Biochemist: How does a nanobody grip a mostly helical surface where water-loving carboxylates lie beside aromatic and aliphatic side chains? That is the problem posed by this site on a DUF4240 domain-containing protein from Actinomycetes.

The target sequence is: MNDFWEIIGSSPMRDDTDVQTALDRVAGRLSKVSTDGLVEFAGRLERCLYLLDRRDFAEIPVELPDGRAFSQTSDHFLYARCACVLSGAAEFDKVLQTGTGFERFVAPGLQGAEGLLYLAPEIYESRTGEEMMVRSEFSIEWMSNKDGWA

The starting nanobody is: QVQLVESGGGLVQAGGSLRLSCAASGNIRRDGRMGWYRQTPGSQRELVATISGFGTISAGNTNYVDSVKGRFTISGDNAKNTVYLQMSSLKPEDTAVYYCNLREYKGAKRESYYYWGQGTQVTVSS

In silico complex, binder last:
């Protein structure tokens, strides 16, 4: 099934409300996808997250409203990458092609985008009673994409 | 932080019915799985029924342990952050403390994290 981005859709990703609305939409669309399609979706998600695994994105500081800043953790960076994917194909492609624009996804209010990691596995397990095995060649752990960390 | 509060337990005669409720409050993720477990003294908690994301994900995909299929129904009300267990045709073997549970995945390894309620007693007399 070649409709990963049709399932994701698009979202302005301005705040947690946008995140939760997008996750509900994706969950609803995934509920209509076959069990094989869930595995395919998860694998393509992992590839997208792997492509965003780049030093320059990971090194963007987290800035709080009060002016304080701190370095991203591996989890914070993973969830920021999830927010970028959840924003849709146009923004994802722009960030990858230009290397700019990732910084807005580092915002703490978008960390709920981690839910994107869990939708397909949860639906799969609910239907089958078994843990979903993703057959992706791509690790989503940070620093796994050697070209992005050279 | 999430808090879960069960209600609706009590004493009922065999063949009777009860409806359990579990109200969730706090920072609740819509990608979580809610469920009911039960426990008798000296035994481990056993799964009774689950529902995905208070019925938000997959329109309430549900699972049941074989011993309750056809007798118990799990359902959710997303607007109230509440999950229900409708129990019918109750048997003395259903006597237990019933616990509401929320399971959330976390991180790249998708590890499971659980939140539990305090439990509600169901007693089915013969």
């Amino acid at each position: 099934m070649n409709d990963f981005w049709e399932i994701i859709g698009s979202s302005p990703m301005r705040d947690d409300t946008d995140v939760q609305t997008a996750l509900d939409r994706v969950a609803g669309r995934l509920s209509k996808v076959s069990t094989d399609g869930l595995v395919e979706f998860a694998g393509r998600l992992e590839r997208c997250l792997y492509l965003l695994d780049r030093r320059d994105f990971a090194e963007i500081p987290v800035e709080l409203p009060d002016g304080r800043a701190f370095s991203q953790t591996s989890d914070h960076f993973l969830y920021a990458r999830c927010a970028c994917v959840l924003s849709g194909a146009a923004e994802f492609d722009k960030v990858l092609q230009t290397g700019t624009g990732f910084e807005r996804f580092v915002a703490p209010g978008l960390q709920g985008a981690e839910g994107l990691l869990y939708l397909a596995p949860e639906i799969y397990e609910s239907r089958t009673g078994e843990e979903m095995m993703v057959r992706s060649e791509f690790s989503i752990e940070w620093m796994s994409n050697k070209d992005g960390w050279a | 932080q999430v808090q879960l509060v069960e209600s609706g337990g009590g004493l009922v005669q065999a063949g009777g019915s009860l409806r359990l409720s579990c109200a969730a409050s706090g920072n609740i993720r819509r990608d979580g799985r809610m469920g009911w477990y039960r426990q008798t003294p000296g035994s481990q908690r056993e799964l009774v029924a689950t529902i995905s994301g208070f019925g938000t994900i997959s329109a309430g995909n549900t699972n049941y342990v074989d011993s309750v299929k056809g007798r118990f129904t799990i359902s959710g009300d997303n607007a109230k952050n509440t999950v229900y267990l409708q129990m019918s045709s109750l048997k003395p073997e259903d006597t237990a403390v019933y616990y509401c549970n929320l399971r959330e995945y976390k991180g790249a390894k998708r590890e499971s994290y659980y939140y539990w309620g305090q439990g509600t007693q169901v007693t089915v007399s013969s």

Structural biologist: All structures and binding effects here are computed, not measured. Numbering runs sequentially along each chain, without an antibody scheme. Each trial edits the template, meaning the best binder so far, in its binding loops, CDR1 to CDR3.

Biochemist: Which direction does predicted binding move with R29G, S58R and K106H?

Structural biologist: Sharply downward. In the template, binder R29 rests against target Y118, K106 forms a salt bridge with target E114, and S58 grazes target S31 and I123. The variant cannot be placed reliably, so blaming the removal of the two basic side chains is only an inference.

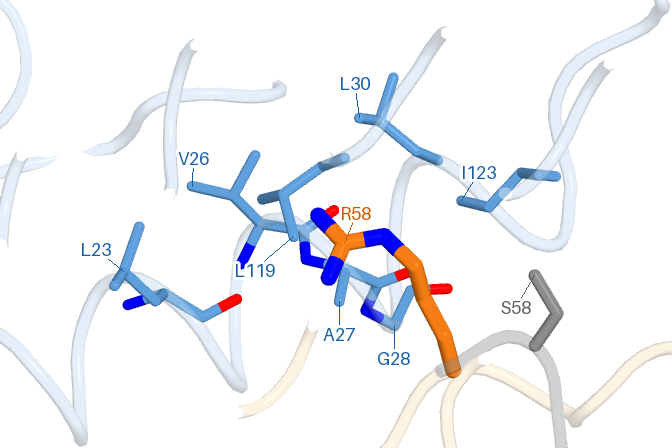
S58R overlaid on the template pose near target A27, G28 and I123, with the old side chain gray, the new one orange and target residues blue. Each close-up shows one of several predicted models, with close polar atoms joined by dashes; the text follows the consensus of the predictions, so the two can differ.

Biochemist: Is the T56F, I57F, S112T variant predicted to bind more strongly or weakly than the template?

Structural biologist: About on par, so the template stays. In CDR2, F56 lies more fully against target D24, and F57 meets target A27 and I123 as isoleucine does. Binder position 112 makes no lasting contact either way, and S52 loses its hydrogen bond to target S126. The rings seem tolerated, without net benefit.

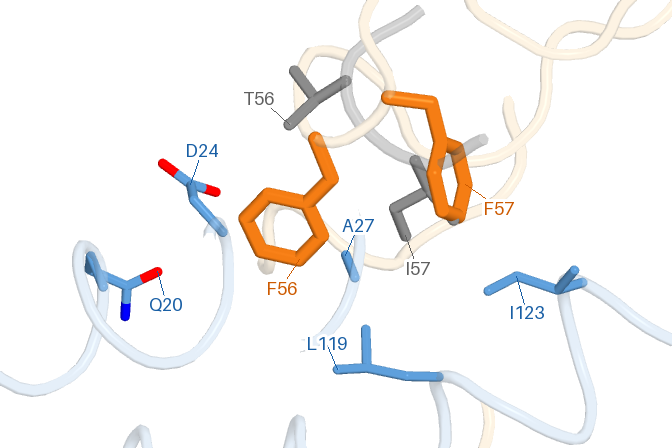
I57F and T56F with target D24, A27 and I123.

Biochemist: Are D31R, T56H and G107Y predicted to be favourable or unfavourable for binding?

Structural biologist: Strongly unfavourable. The template meets target Y118 through both D31 and a backbone hydrogen bond from G107, while T56 skims target D24. No trustworthy arrangement emerges for the variant. Glycine permits unusual backbone angles, so replacing it may distort CDR3.

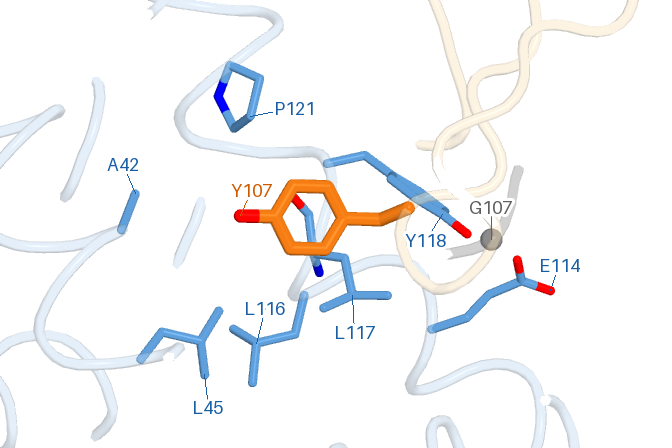
G107Y overlaid near target E114, L117 and Y118.

Biochemist: Where does computed binding go with T56K, S58A and R110Y?

Structural biologist: Far down. Binder T56 and S58 make only glancing contacts, but R110 pairs with target E46, hydrogen-bonds to the target's L117 backbone and lies against its Y118 and P121. Tyrosine cannot supply that salt bridge, a plausible cost, though the new contacts are uncertain.

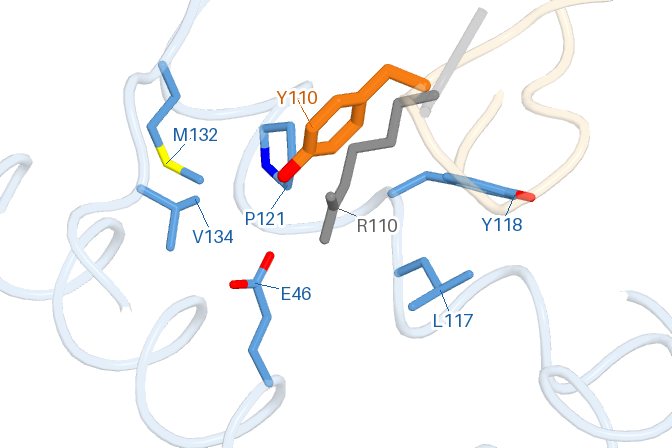
R110Y overlaid near target E46, L117, Y118 and P121.

Biochemist: Should we expect a stronger or weaker binder from R30K, R33F and R103H?

Structural biologist: Much weaker, with no dependable model of the complex. Binder R30 pairs with target D24, R33 with target E125, and R103 with target E122 and E125. Lysine keeps its charge, but phenylalanine and mostly neutral histidine probably leave the glutamates short of partners.

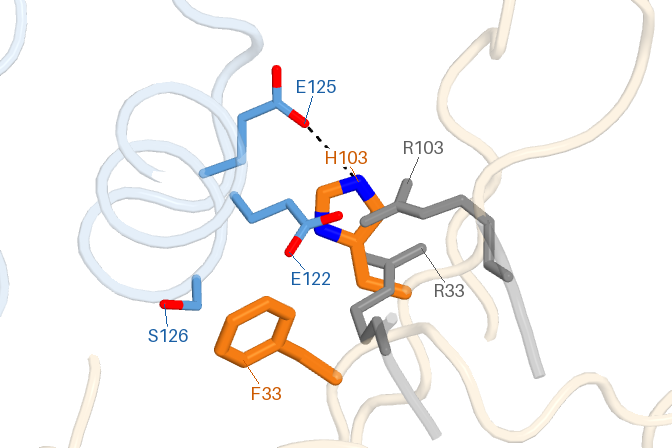
R33F and R103H with target E122, E125 and S126.

Biochemist: Do the predictions favour or disfavour D31F, I57T and K106S?

Structural biologist: They heavily disfavour them. The edits alter binder D31 beside target Y118, put a smaller, polar residue where I57 meets target A27 and I123, and remove the lysine paired with target E114. Without a credible pose, their effects cannot be separated.

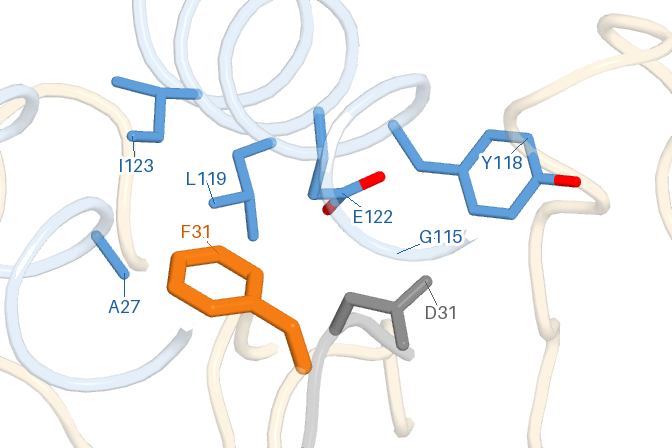
D31F overlaid near target G115, Y118 and L119.

Biochemist: Which way does modelled binding move with T56L, S58G and A108S?

Structural biologist: Steeply downward. Binder T56 and S58 hardly reach the target, and A108 sits against target I140. These modest contacts do not explain so large a drop, and the variant's placement is unresolved.

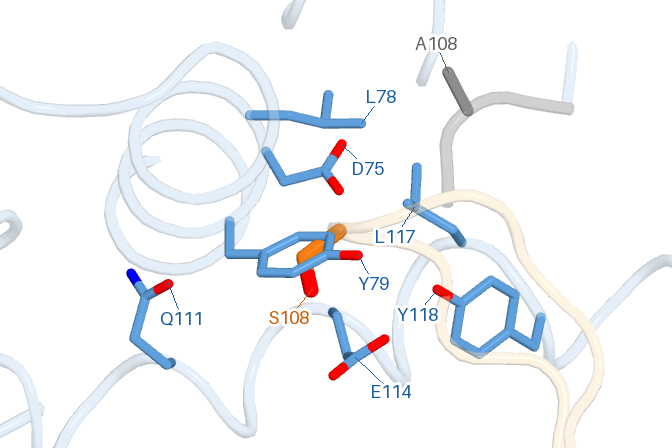
A108S overlaid near target L78, Y79 and Y118.

Biochemist: Is the R33N, S52K, G107F variant a stronger or weaker predicted binder?

Structural biologist: Far weaker. Asparagine cannot keep binder R33's salt bridge to target E125, and a long lysine replaces the serine that hydrogen-bonds to target E122 and S126. The glycine beside target Y118 also becomes bulky. Lost charge pairing or crowding could contribute, but no reliable structure shows which.

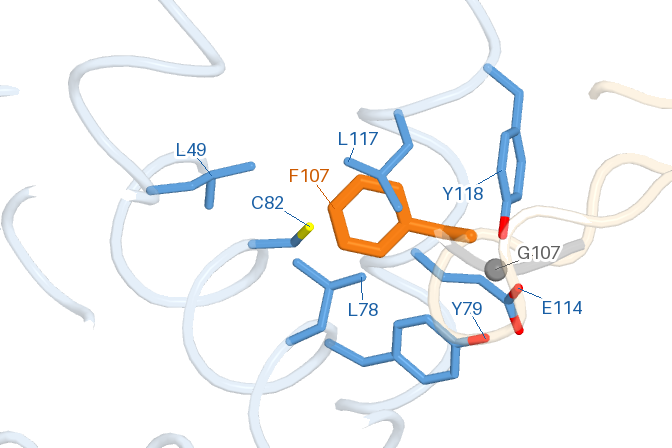
G107F overlaid near target Y79, L117 and Y118.

Biochemist: Are R33N, I57F and Y105S favourable or unfavourable for computed binding?

Structural biologist: Very unfavourable, leaving the binder's position uncertain. I57F is tolerated in an earlier combination, so suspicion falls on the others. Binder R33 loses its charge, and serine lacks the reach of Y105, which covers target Y118, P121 and E122 and hydrogen-bonds to target E125.

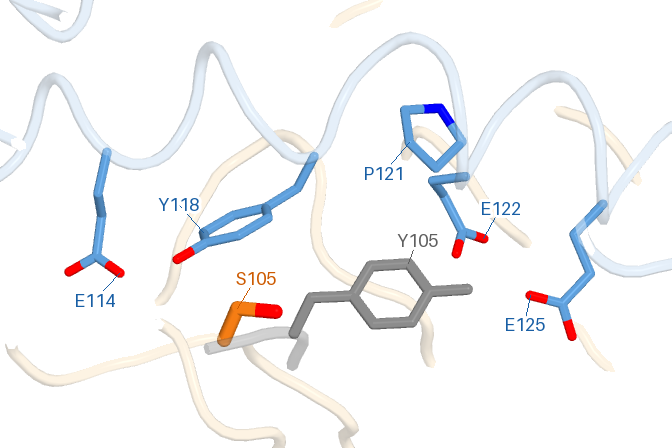
Y105S overlaid near target Y118, P121, E122 and E125.

Biochemist: In which direction do R29S, G107N and R110L take predicted binding?

Structural biologist: A long way down. All three original residues contact target Y118, so the edits may loosen the hold around that ring. Leucine also cannot pair with target E46. The variant has no convincing pose to check this against.

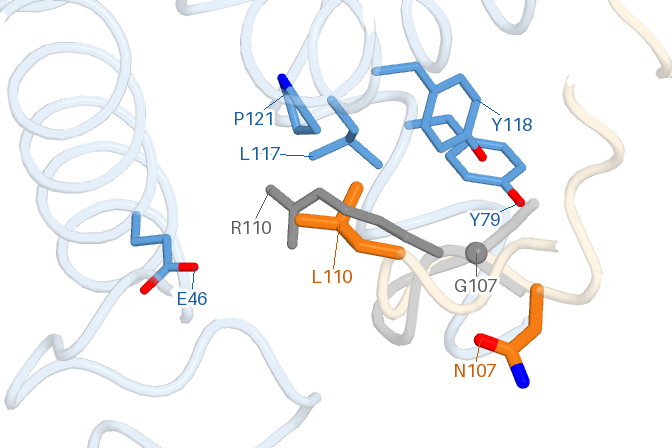
R110L and G107N with target E46, L117 and Y118.

Biochemist: Is binding expected to be stronger or weaker with R30G, I57F and S58T?

Structural biologist: Much weaker, and the new contacts cannot be assigned. Glycine removes binder R30's salt bridge to target D24 and may make CDR1 floppier. That seems a likelier cause than the previously tolerated F57 or the small change at binder position 58, though nothing isolates it.

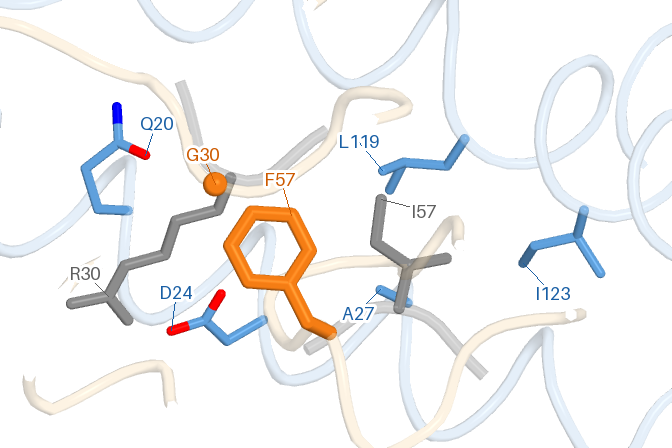
R30G and I57F overlaid near target D24, A27 and I123.

Biochemist: Are D31F, G32Y and R103K predicted to be favourable or unfavourable?

Structural biologist: Favourable, and this becomes the template. Where binder D31 meets only target Y118, F31 nestles against target L23, G112, E114, G115 and Y118. Those glycines plausibly leave room for a ring, and removing a negative charge may suit the acidic surroundings. Binder position 32 still makes no lasting contact, and K103 only brushes target E125 and E131, giving up arginine's salt bridges.

The binder also shifts: R30 gains a salt bridge to target D16, R29 leaves target Y118, R33 stops leaning on target E122, and S52 loses its hydrogen bond to target S126. D31F also appears in a losing combination, so credit belongs to the set.

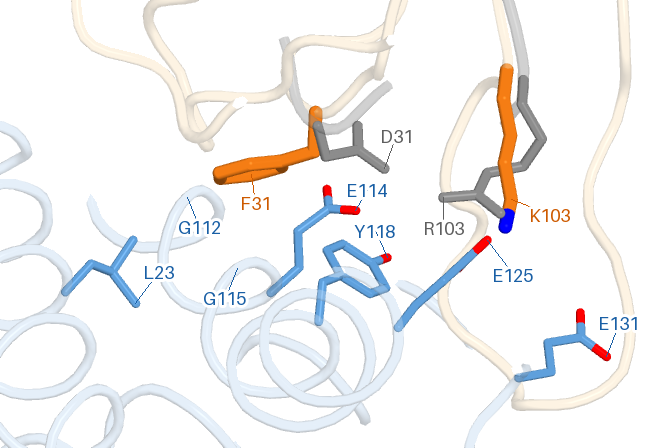
D31F and R103K, with the old binder overlaid on the new pose, near target L23, G115, Y118 and E125.

Biochemist: Which way does computed binding move with G55V, S58V and R110Q?

Structural biologist: Upward, and all three edits enter the template. Binder G55 only grazes target Q20, whereas V55 rests against target E122. V58 lightly touches target G28 and S31, where serine has no stable contact. Binder R110 has already lost its contacts in the shifted pose, so glutamine, also unengaged, probably costs little. At target E122, binder R33 regains its packing while S52 loses a hydrogen bond. A snugger fit there may explain the gain.

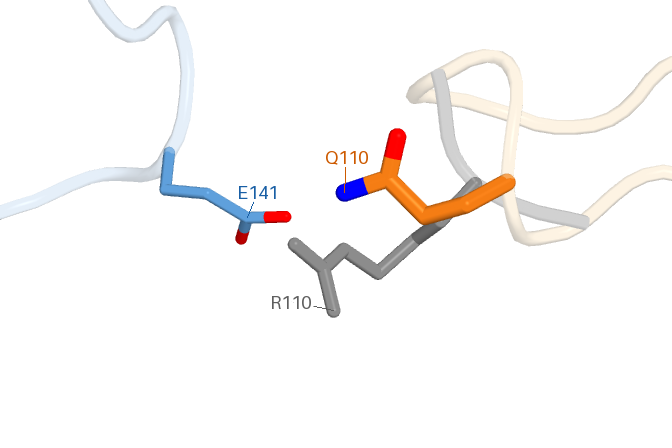
R110Q with target E141.

Biochemist: Does the F31Y, K103R, Y105R variant model as a stronger or weaker binder?

Structural biologist: Far weaker. Binder Y31 hydrogen-bonds to the target's G112 backbone but loses target L23. R103 and R105 each pair with target E122 and E125, while binder R33 loses its E125 salt bridge, and neither it nor S52 stays packed against E122. The contacts do not readily explain the size of the loss, though clustered arginines may compete for the same glutamates.

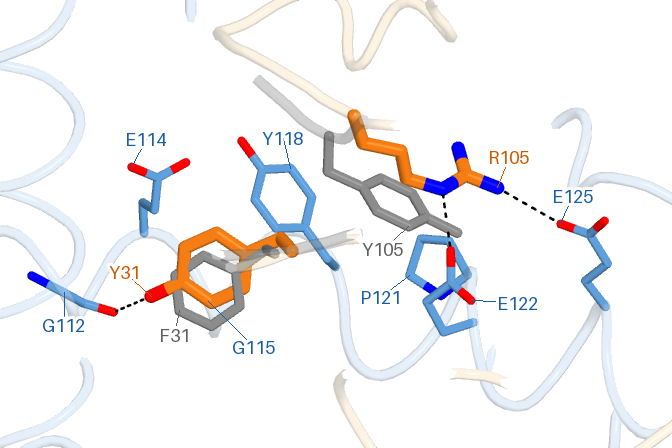
F31Y and Y105R with target G112, Y118, E122 and E125.

Biochemist: Are F31W, R33H and G107Y favourable or unfavourable for predicted binding?

Structural biologist: Strongly unfavourable, with no reliable placement. Tryptophan may be too large for binder F31's niche, and histidine is unlikely to keep R33's salt bridges to target E122 and E125. Tyrosine may disturb the binder's backbone at G107, which now hydrogen-bonds to target Y79 and Y118.

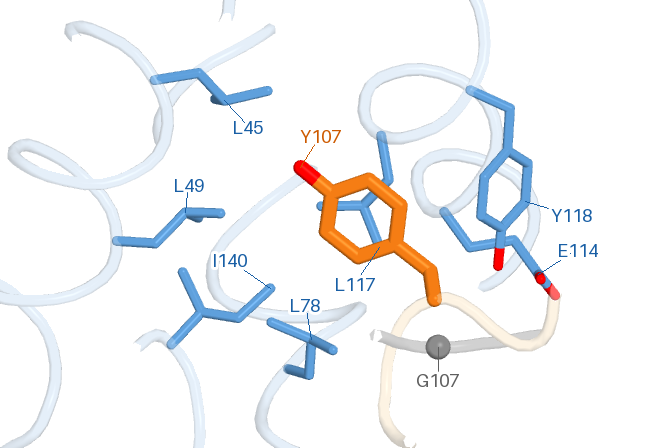
G107Y overlaid near target L78, L117 and Y118.

Biochemist: Where does modelled binding go with V55T, G107R and A108G?

Structural biologist: Downward. Binder R107 lies against target L78 and Y79 and pairs with target E141, but glycine's backbone hydrogen bonds are gone. T55 leaves target E122 and merely skims Q20, while G108 loses alanine's faint contacts. The pose shifts: binder T56 gains a hydrogen bond to target D24, but F31 loses target L23 and S52 loses target E122. The new contacts apparently fail to repay those losses.

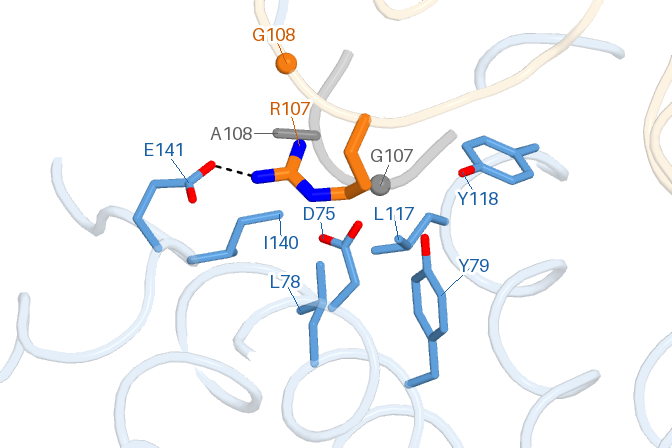
G107R and A108G with target L78, Y79, I140 and E141.

Biochemist: Is the F31Y, Y32R, F54G variant expected to be stronger or weaker than the template?

Structural biologist: Weaker. Glycine erases binder F54's contacts with target Y118, L119 and E122, and binder R33 and S52 no longer pack against E122, though S52 gains a hydrogen bond to it. Y31 hydrogen-bonds to target Q20 and the G112 backbone but again loses target L23. Binder position 32 stays unengaged. Trading nonpolar contact for hydrogen bonds seems a poor exchange here.

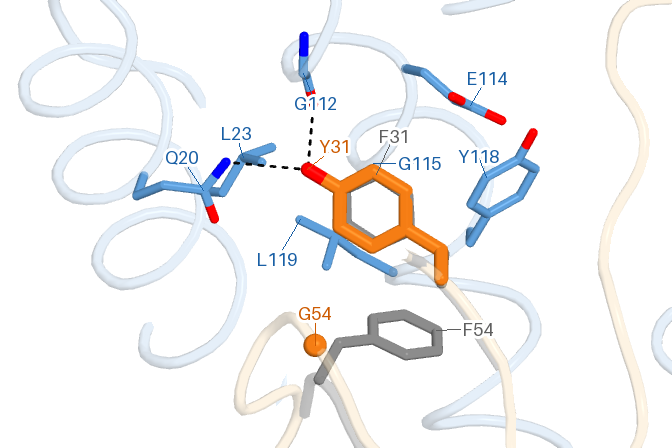
F31Y and F54G with target Q20, L23, G112, Y118 and L119.

Biochemist: Which design comes out best overall?

Structural biologist: The one carrying D31F, G32Y, G55V, S58V, R103K and R110Q. It is predicted to bind far better than the start, with moderate confidence in the modelled interface.

Its sequence is: QVQLVESGGGLVQAGGSLRLSCAASGNIRRFYRMGWYRQTPGSQRELVATISGFVTIVAGNTNYVDSVKGRFTISGDNAKNTVYLQMSSLKPEDTAVYYCNLKEYKGAKQESYYYWGQGTQVTVSS

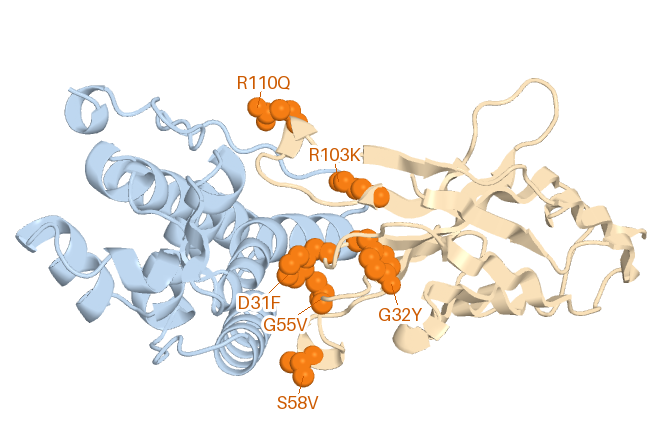
The whole final complex, with the target pale blue, the binder pale orange and side chains that differ from the start as orange spheres.

Biochemist: So what does this target want from a binder?

Structural biologist: The predictions favour aromatic contact around target Y118, bordered by positive charge. Binder F31, F54 and Y105 all meet that tyrosine, with F31 also reaching target L23, while the compact, nonpolar V55 lies against target E122. Basic side chains answer the acids: binder R29 pairs with target E114, R30 with target D16, R33 with target E122 and E125, and K103 with target E125. Glycine appears to suit binder position 107, whose backbone bonds to target Y79 and Y118.

Since the edits come in groups, preferences at single positions remain inferences. Still, the predictions disfavour every combination that replaces binder G107 or R33, removes the rings at 54 or 105, or enlarges F31. They also argue against adding salt bridges or hydrogen bonds at the expense of existing packing.